User: The target is a PAS domain-containing protein from a mine drainage metagenome: MDLQRSFSSSDTHPFSYSQPREERDECRIEPQDPPSLALDERGMIQDCSRSFERLFGFQRRDLVWQHVSRLLPQLTGVDLIQEERLNPFLNYLCHCGHRYEAQNRRGDILSCILSFVRVEFDGKRSIRLIINPLMPGLEP
The starting minibinder is: MSKEEYYKEQLIKRYGLSADVEVVYNAKYGWDDPYYIFEDKKTKRYYLAFELNGQVIILRLRR

Predicted starting complex, target first:
């Protein structure tokens, strides 16, 4: 326990550290976007969040116009849209906590939970894929 | 506070925005999960907000 507590008990850090982090030049925009991909309805990657780039080791330009199954082989051949709505099987798997195996740039496997949200914006339909990597023992 | 007000507050806080942020779309049909789209009137940037596992998720939208 001590050895685990020393390395992973950072959640109880004193509040004082968060106080001096503000700088005059610091952007007020919070960079806490979850790891995410913007997909078209065919599953082609249109964009990714900065947190996705950090987590997986890709740059945006490595991914744009690639199919999401390159990173998530379990999505190969899966229709993301059925009858103008998100494939209900994907929604079911999300609610069941189904675990996917995502591949980072080096081919390492990251276990994750995927959430899909279909969005219509500016006359266009797209899918936001939220990637929640499975982390050790921090669930409430 | 309403969900719209709460999501707006979270958006302003997380992105350091001014209070000049307005909801421009609210989807709540049962086929899709509900979400909001906000516009930052100063920058004309758009943000998607929705709830996932009891947490508010906010993502920037590009045109």
């Amino acid at each position: 326990m001590d050895l685990q507590r020393s390395f992973s008990s950072s959640d109880t850090h004193p509040f004082s550290y968060s106080q001096p982090r503000e700088e005059r030049d610091e952007c007020r925009i919070e960079p806490q976007d979850p790891p995410s991909l913007a997909l078209d309805e065919r599953g082609m990657i249109q964009d990714c969040s900065r947190s996705f780039e950090r987590l997986f080791g890709f740059q945006r330009r490595d991914l744009v116009w690639q199919h999401v199954s390159r990173l998530l082989p379990q999505l190969t051949g899966v229709d993301l849209i059925q009858e103008e709505r998100l494939n209900p099987f994907l929604n079911y798997l999300c609610h069941c906590g189904h675990r996917y195996e995502a591949q980072n740039r080096r081919g390492d496997i990251l276990s994750c939970i995927l959430s899909f949200v279909r969005v219509e914006f500016d006359g266009k339909r797209s899918i936001r894929l939220i990637i929640n990597p499975l982390m050790p023992g921090l669930e409430p | 506070m309403s969900k719209e007000e709460y999501y707006k507050e979270q958006l302003i806080k997380r992105y350091g925005l001014s209070a000049d942020v307005e909801v421009v779309y609210n989807a709540k049909y049962g086929w899709d999960d509900p979400y909001y789209i906000f516009e930052d009137k100063k920058t004309k940037r758009y943000y998607l907000a929705f709830e996932l596992n009891g947490q508010v998720i906010i993502l920037r939208l590009r045109r």
Where do they meet?

Expert: The binder's sheet lies against the target strand carrying Val117, Val119 and Phe121, with nearby Ile130 and Pro34 adding nonpolar surface. The target's Asp33, Asp47, Arg118 and Asp122 make polar contacts. All structures and binding changes here come from computation, not measurement.

User: What do R14M and R63M do? Binder Arg14 grazes target residues 29–31, while Arg63 rests on target Phe121 and forms a salt bridge with Asp122.

Expert: The candidate comes out behind in the prediction, with no reliable pose. Losing two positive charges near acidic target residues may contribute.

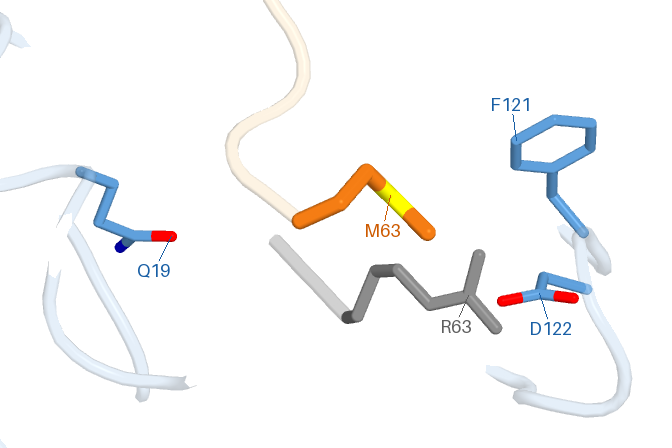
R63M near target Phe121 and Asp122, with the old side chain gray, the new orange and target residues blue. In every panel, a dashed line is a polar contact in that particular model; the discussion ignores those that don't recur across predictions.

User: And K13D, D33S and Y35R? Of these, only Tyr35 holds the target, packing against Val119 and hydrogen-bonding to the Glu120 backbone.

Expert: Computed binding goes down. The binder shifts, and Arg35 reaches target Val117 and the Arg118 backbone instead. Binder Leu48 also leaves target Val119, suggesting that the tyrosine helps align the sheet.

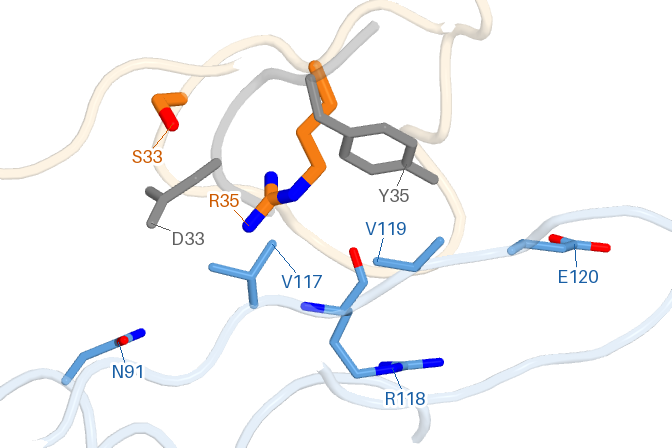
Y35R and D33S with target Asn91 and residues 117–120.

User: What about W31Y, Y35I and L59W? Trp31 touches target Arg85, Tyr35 has those same contacts, and Leu59 meets target Pro34, Arg128 and Ile130.

Expert: This falls far behind in the prediction, and no dependable pose emerges. Isoleucine lacks tyrosine's hydroxyl and tryptophan may crowd position 59, but the effects cannot be separated.

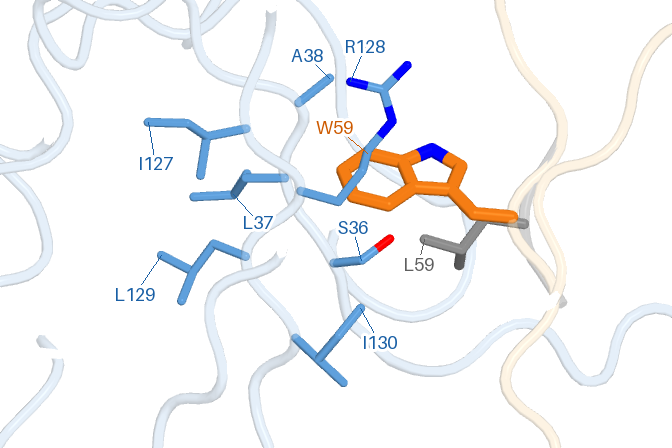
L59W overlaid on the parent's pose, near target Ser36, Arg128 and Ile130.

User: How do Y25K and L61I fare? Tyr25 has no lasting contact, and Leu61 lies against target Phe121.

Expert: Computed binding goes up sharply, making this the parent sequence. In a shifted pose, Lys25 packs against target Glu120 and hydrogen-bonds to its backbone, Ile61 touches both Phe121 and Arg128, and binder Tyr29 reaches target Val117. A fuller hold along that strand probably outweighs lost contacts with target Arg85 and Ile130.

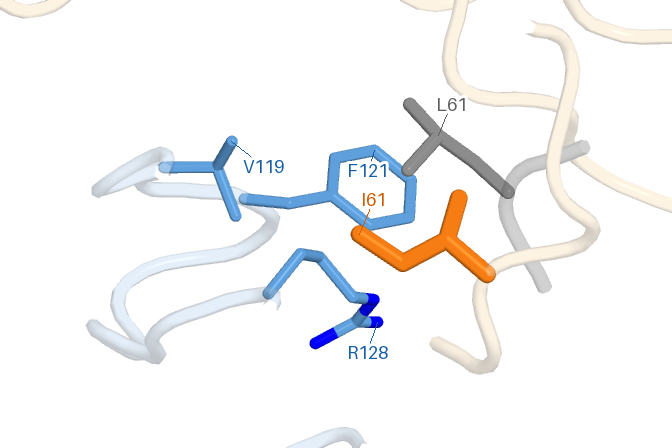
L61I among target Val119, Phe121 and Arg128.

User: What follows from Q10G, R14I and I37H? Gln10 is free of the target, Arg14 brushes its Pro31 and Gln32, and Ile37 presses on its Phe121.

Expert: Computed binding drops steeply, leaving no trustworthy pose. Glycine may loosen the binder's helix, and polar histidine may suit Phe121 poorly.

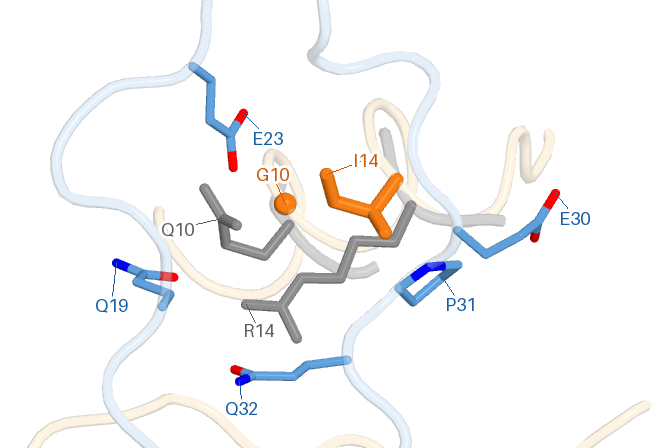
R14I and Q10G overlaid on the parent's pose, near target Gln19, Pro31 and Gln32.

User: And K13R with R14M? Lys13 has no stable partner, and Arg14 has only that light touch.

Expert: The pair comes out behind in the prediction. Neither new residue engages the target, and binder Tyr29 slips off target Val117. Arg14 may matter through its charge, though the contacts say little.

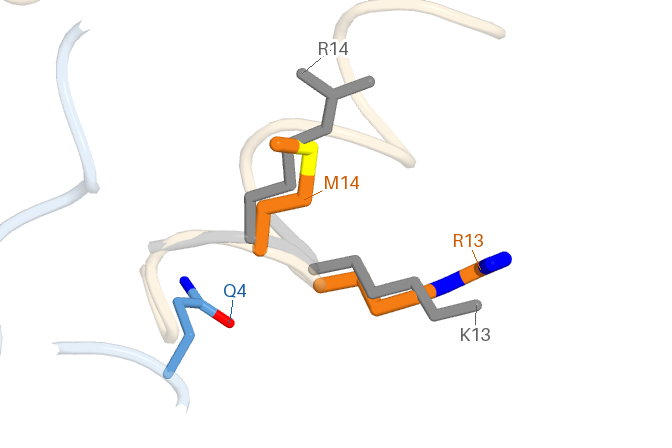
R14M and K13R near target Gln4, with the parent overlaid on the new pose.

User: What of R14H, Y35A and Q55R? Arg14 skims the target, Tyr35 holds its Val119 and Glu120, and Gln55 makes no regular contact.

Expert: Computed binding goes down a long way. His14 and Ala35 hold nothing, Arg55 just reaches target Asn132, and binder Lys25 stops packing against target Glu120. Removing the tyrosine ring plausibly weakens the grip on this strand.

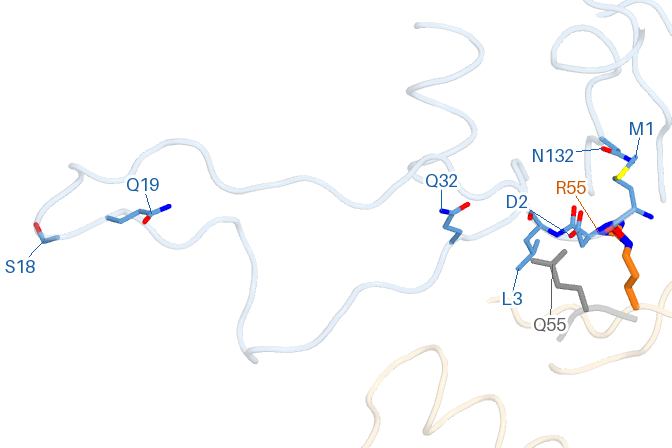
Q55R near target Gln19, Gln32 and Asn132.

User: How about Q55L and I58Y? Gln55 is unengaged, and Ile58 grazes target Gln32.

Expert: The prediction is about level, so the parent sequence stays. Leu55 remains unengaged and Tyr58 only skims target Pro34. New hydrogen bonds elsewhere, to target Leu86 and His95, may offset lost nonpolar packing.

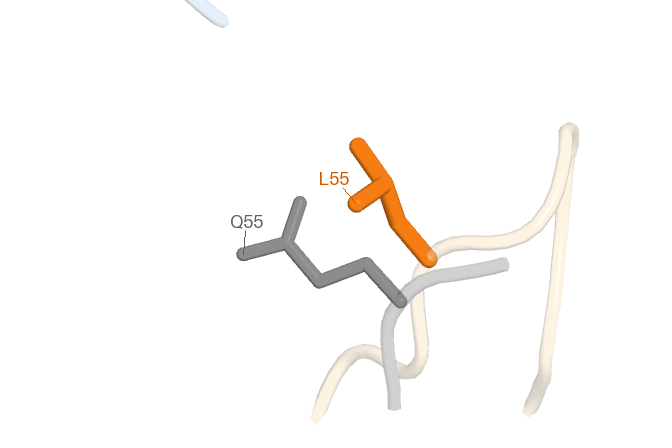
Q55L with the parent overlaid on the new pose, and no target residue close enough to draw.

User: What happens with Y15R and Y46F? Tyr15 currently has no steady partner, while Tyr46 leans on target Phe121.

Expert: This comes out ahead in the prediction and becomes the parent sequence. Arg15 lies against target Gln32 and forms a salt bridge with Asp33, while Phe46 keeps the old packing. The binder's Arg60 backbone also bonds to target Asp33. Matching that acidic loop with a positive charge is the likelier cause.

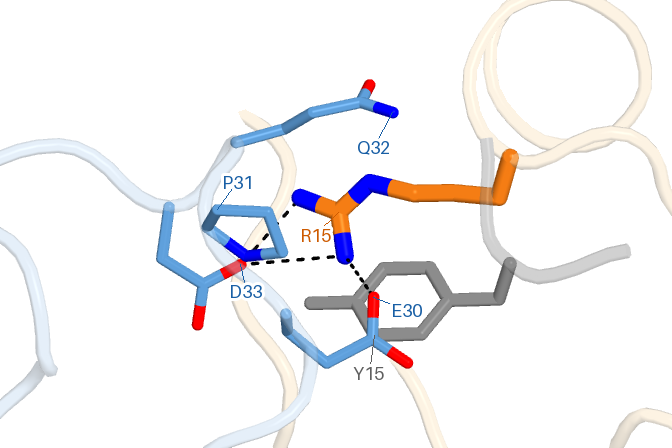
Y15R beside target Glu30, Pro31, Gln32 and Asp33.

User: And M1Q with G30D? Neither original residue holds the target.

Expert: Computed binding is essentially unchanged, and neither is kept. The new side chains find no partners in this pose, and some packing on target Val117 and Glu120 disappears without evident cost.

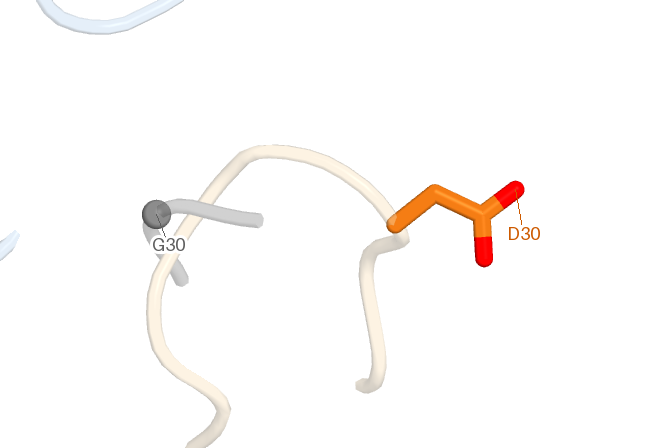
G30D with the parent overlaid on the new pose, and no target residue near enough to show.

User: What about R45K and R63K? Arg45 touches target Ile29, and Arg63 packs and pairs its charge with target Asp122.

Expert: The candidate ties with the parent sequence in the prediction and is set aside. Lys45 gains a salt bridge to target Glu30, while Lys63 touches Phe121 and Asp122 without one. The exchanges may cancel.

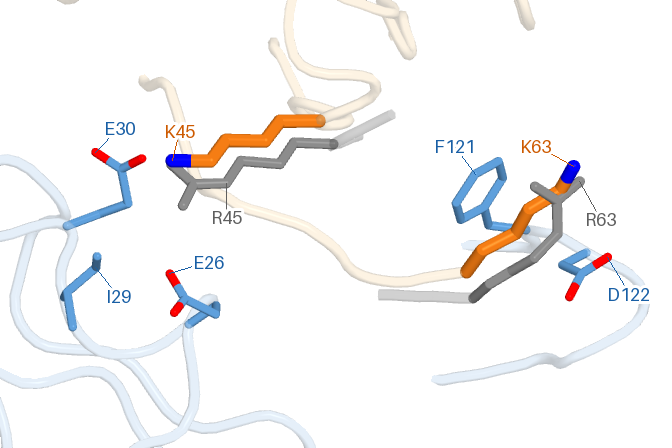
R63K and R45K with target Ile29, Glu30, Phe121 and Asp122.

User: How do Y29L, G30D and F46Y do? Tyr29 sits on target Val117, Gly30 has no contact, and Phe46 meets target Phe121.

Expert: Computed binding goes up, and all three carry forward. Leu29 and Tyr46 keep those partners. With the pose shifted, Asp30 forms a salt bridge with target Arg118 and a hydrogen bond to the Leu86 backbone. Since G30D finds no partner alongside M1Q, the smaller Leu29 may help bring it within reach.

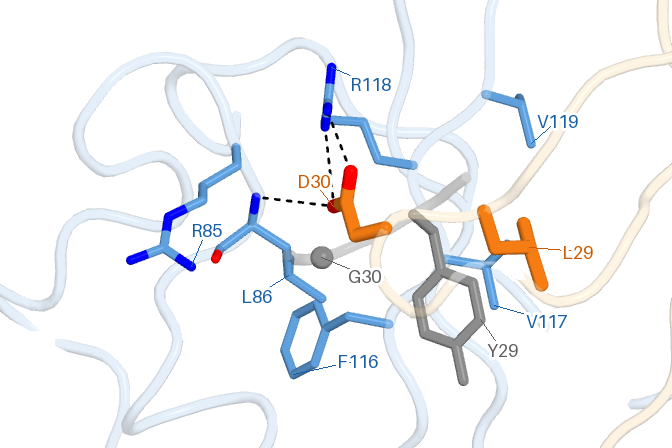
Y29L and G30D with target Leu86, Val117 and Arg118.

User: What do V24L, L29M and L52I bring? Val24 grazes target Phe121, Leu29 packs against Val117, and Leu52 brushes Ser115 and Ile130.

Expert: They come out behind in the prediction. Leu24 and Met29 keep similar contacts and Ile52 packs more closely, but binder Lys25 loses its packing on target Glu120, and Arg60 its backbone bond to target Arg128. Those indirect losses may explain the drop.

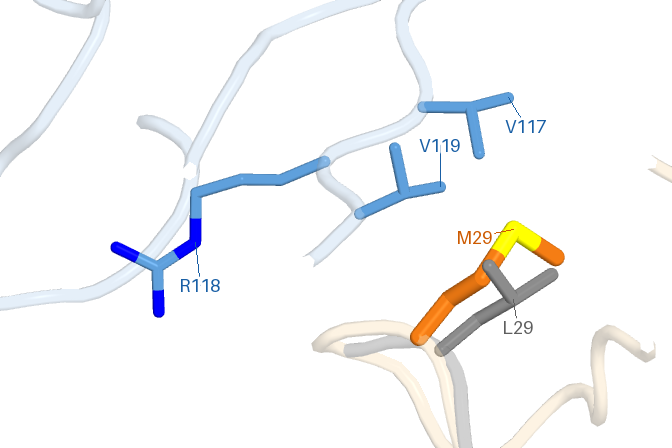
L29M beside target Val117, Arg118 and Val119.

User: And R14T with Y35F? Arg14 skims target Gln32, while Tyr35 still holds Val119 and the Glu120 backbone.

Expert: Computed binding goes down. Thr14 gains a backbone hydrogen bond to target Gln32, but Phe35 loses the Glu120 bond and only brushes Arg118 and Val119. The hydroxyl probably anchors the ring, although Arg14 changes too.

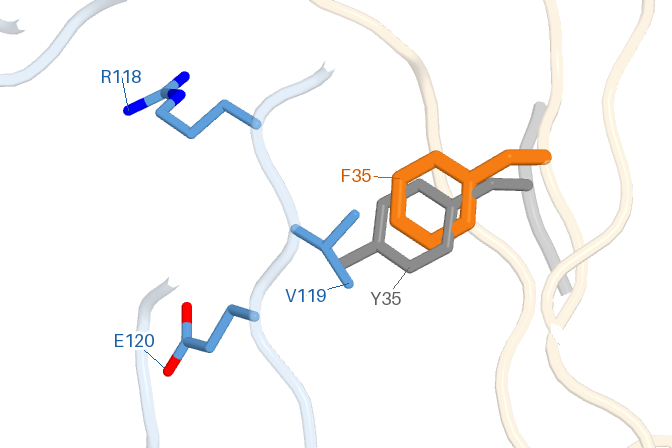
Y35F beside target Arg118, Val119 and Glu120.

User: What about K13F, G16V and D30I? Lys13 and Gly16 have no partners, and Asp30 holds target Leu86 and Arg118.

Expert: The prediction puts this far behind. Val16 meets target Ile29, but Phe13 and Ile30 engage nothing, and binder Arg15 loses target Gln32 and Asp33 as the pose moves. Giving up two charged anchors is the likely cost.

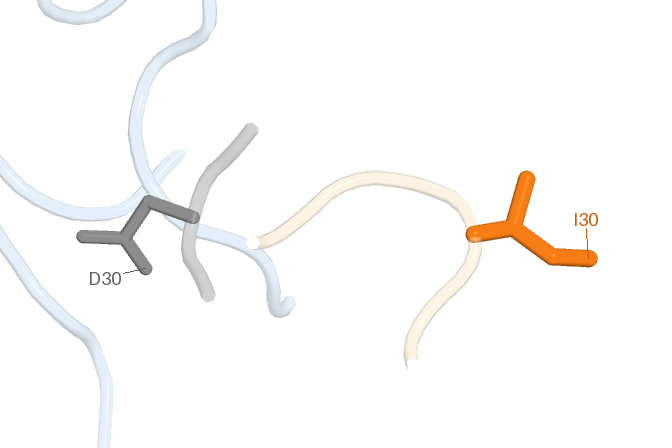
D30I with the parent overlaid on the new pose, and no target residue within drawing range.

User: How do L48T and F50I fare? Leu48 covers target Val119, and Phe50 spans Val117 and Ile130.

Expert: Computed binding falls heavily. Thr48 hardly reaches Val119, Ile50 keeps only Val117, and the binder shifts. Smaller side chains probably leave this nonpolar patch underfilled.

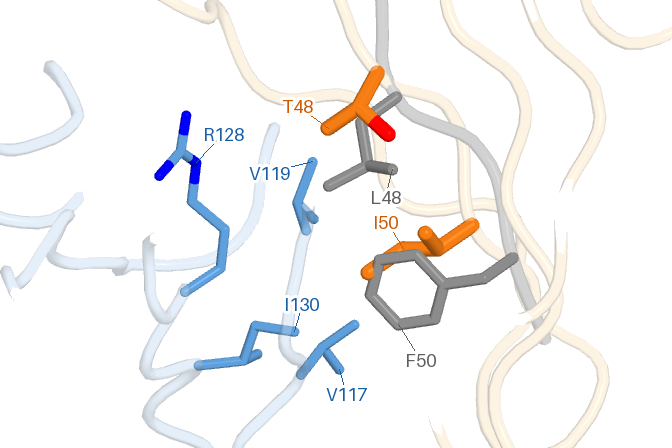
F50I and L48T with target Val117, Val119, Arg128 and Ile130.

User: Which design is best overall?

Expert: The one carrying Y15R, Y25K, Y29L, G30D and L61I, with Tyr46 restored. It comes out far ahead of the start in the prediction, with a confidently modelled interface: MSKEEYYKEQLIKRRGLSADVEVVKNAKLDWDDPYYIFEDKKTKRYYLAFELNGQVIILRIRR

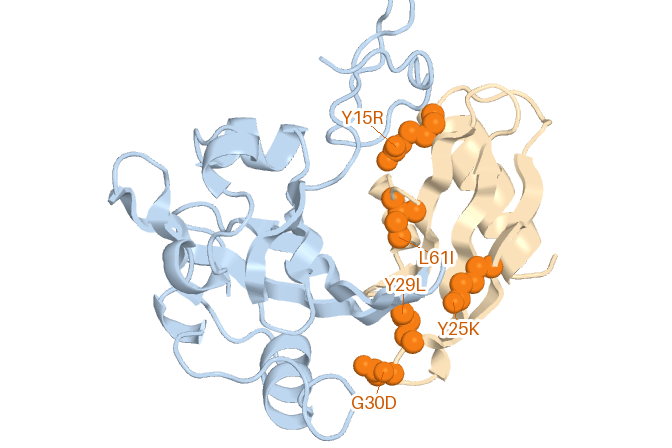
The final complex, with the target pale blue, the binder pale orange and side chains differing from the start as orange spheres.

User: So what does this target want from a binder?

Expert: The predictions favor substantial nonpolar side chains over the target's Val117, Val119, Phe121 and Ile130, supplied by binder Leu29, Ile37, Leu48, Phe50, Leu59 and Ile61, plus either tyrosine or phenylalanine at 46. Binder Tyr35 and Lys25 add hydrogen bonds to the target's Glu120 backbone.

Around that core, they favor complementary charges: binder Arg15 facing target Asp33, binder Asp30 facing target Arg118, and binder Arg62 and Arg63 facing target Asp47 and Asp122, though lysine appears tolerable at 63.

They argue against shrinking positions 48 and 50, making 37 polar, or stripping the charge from 30 once it is paired. Every candidate replacing Tyr35 or Arg14 also comes out behind in the prediction. Because substitutions always arrive together, each of these preferences remains an inference.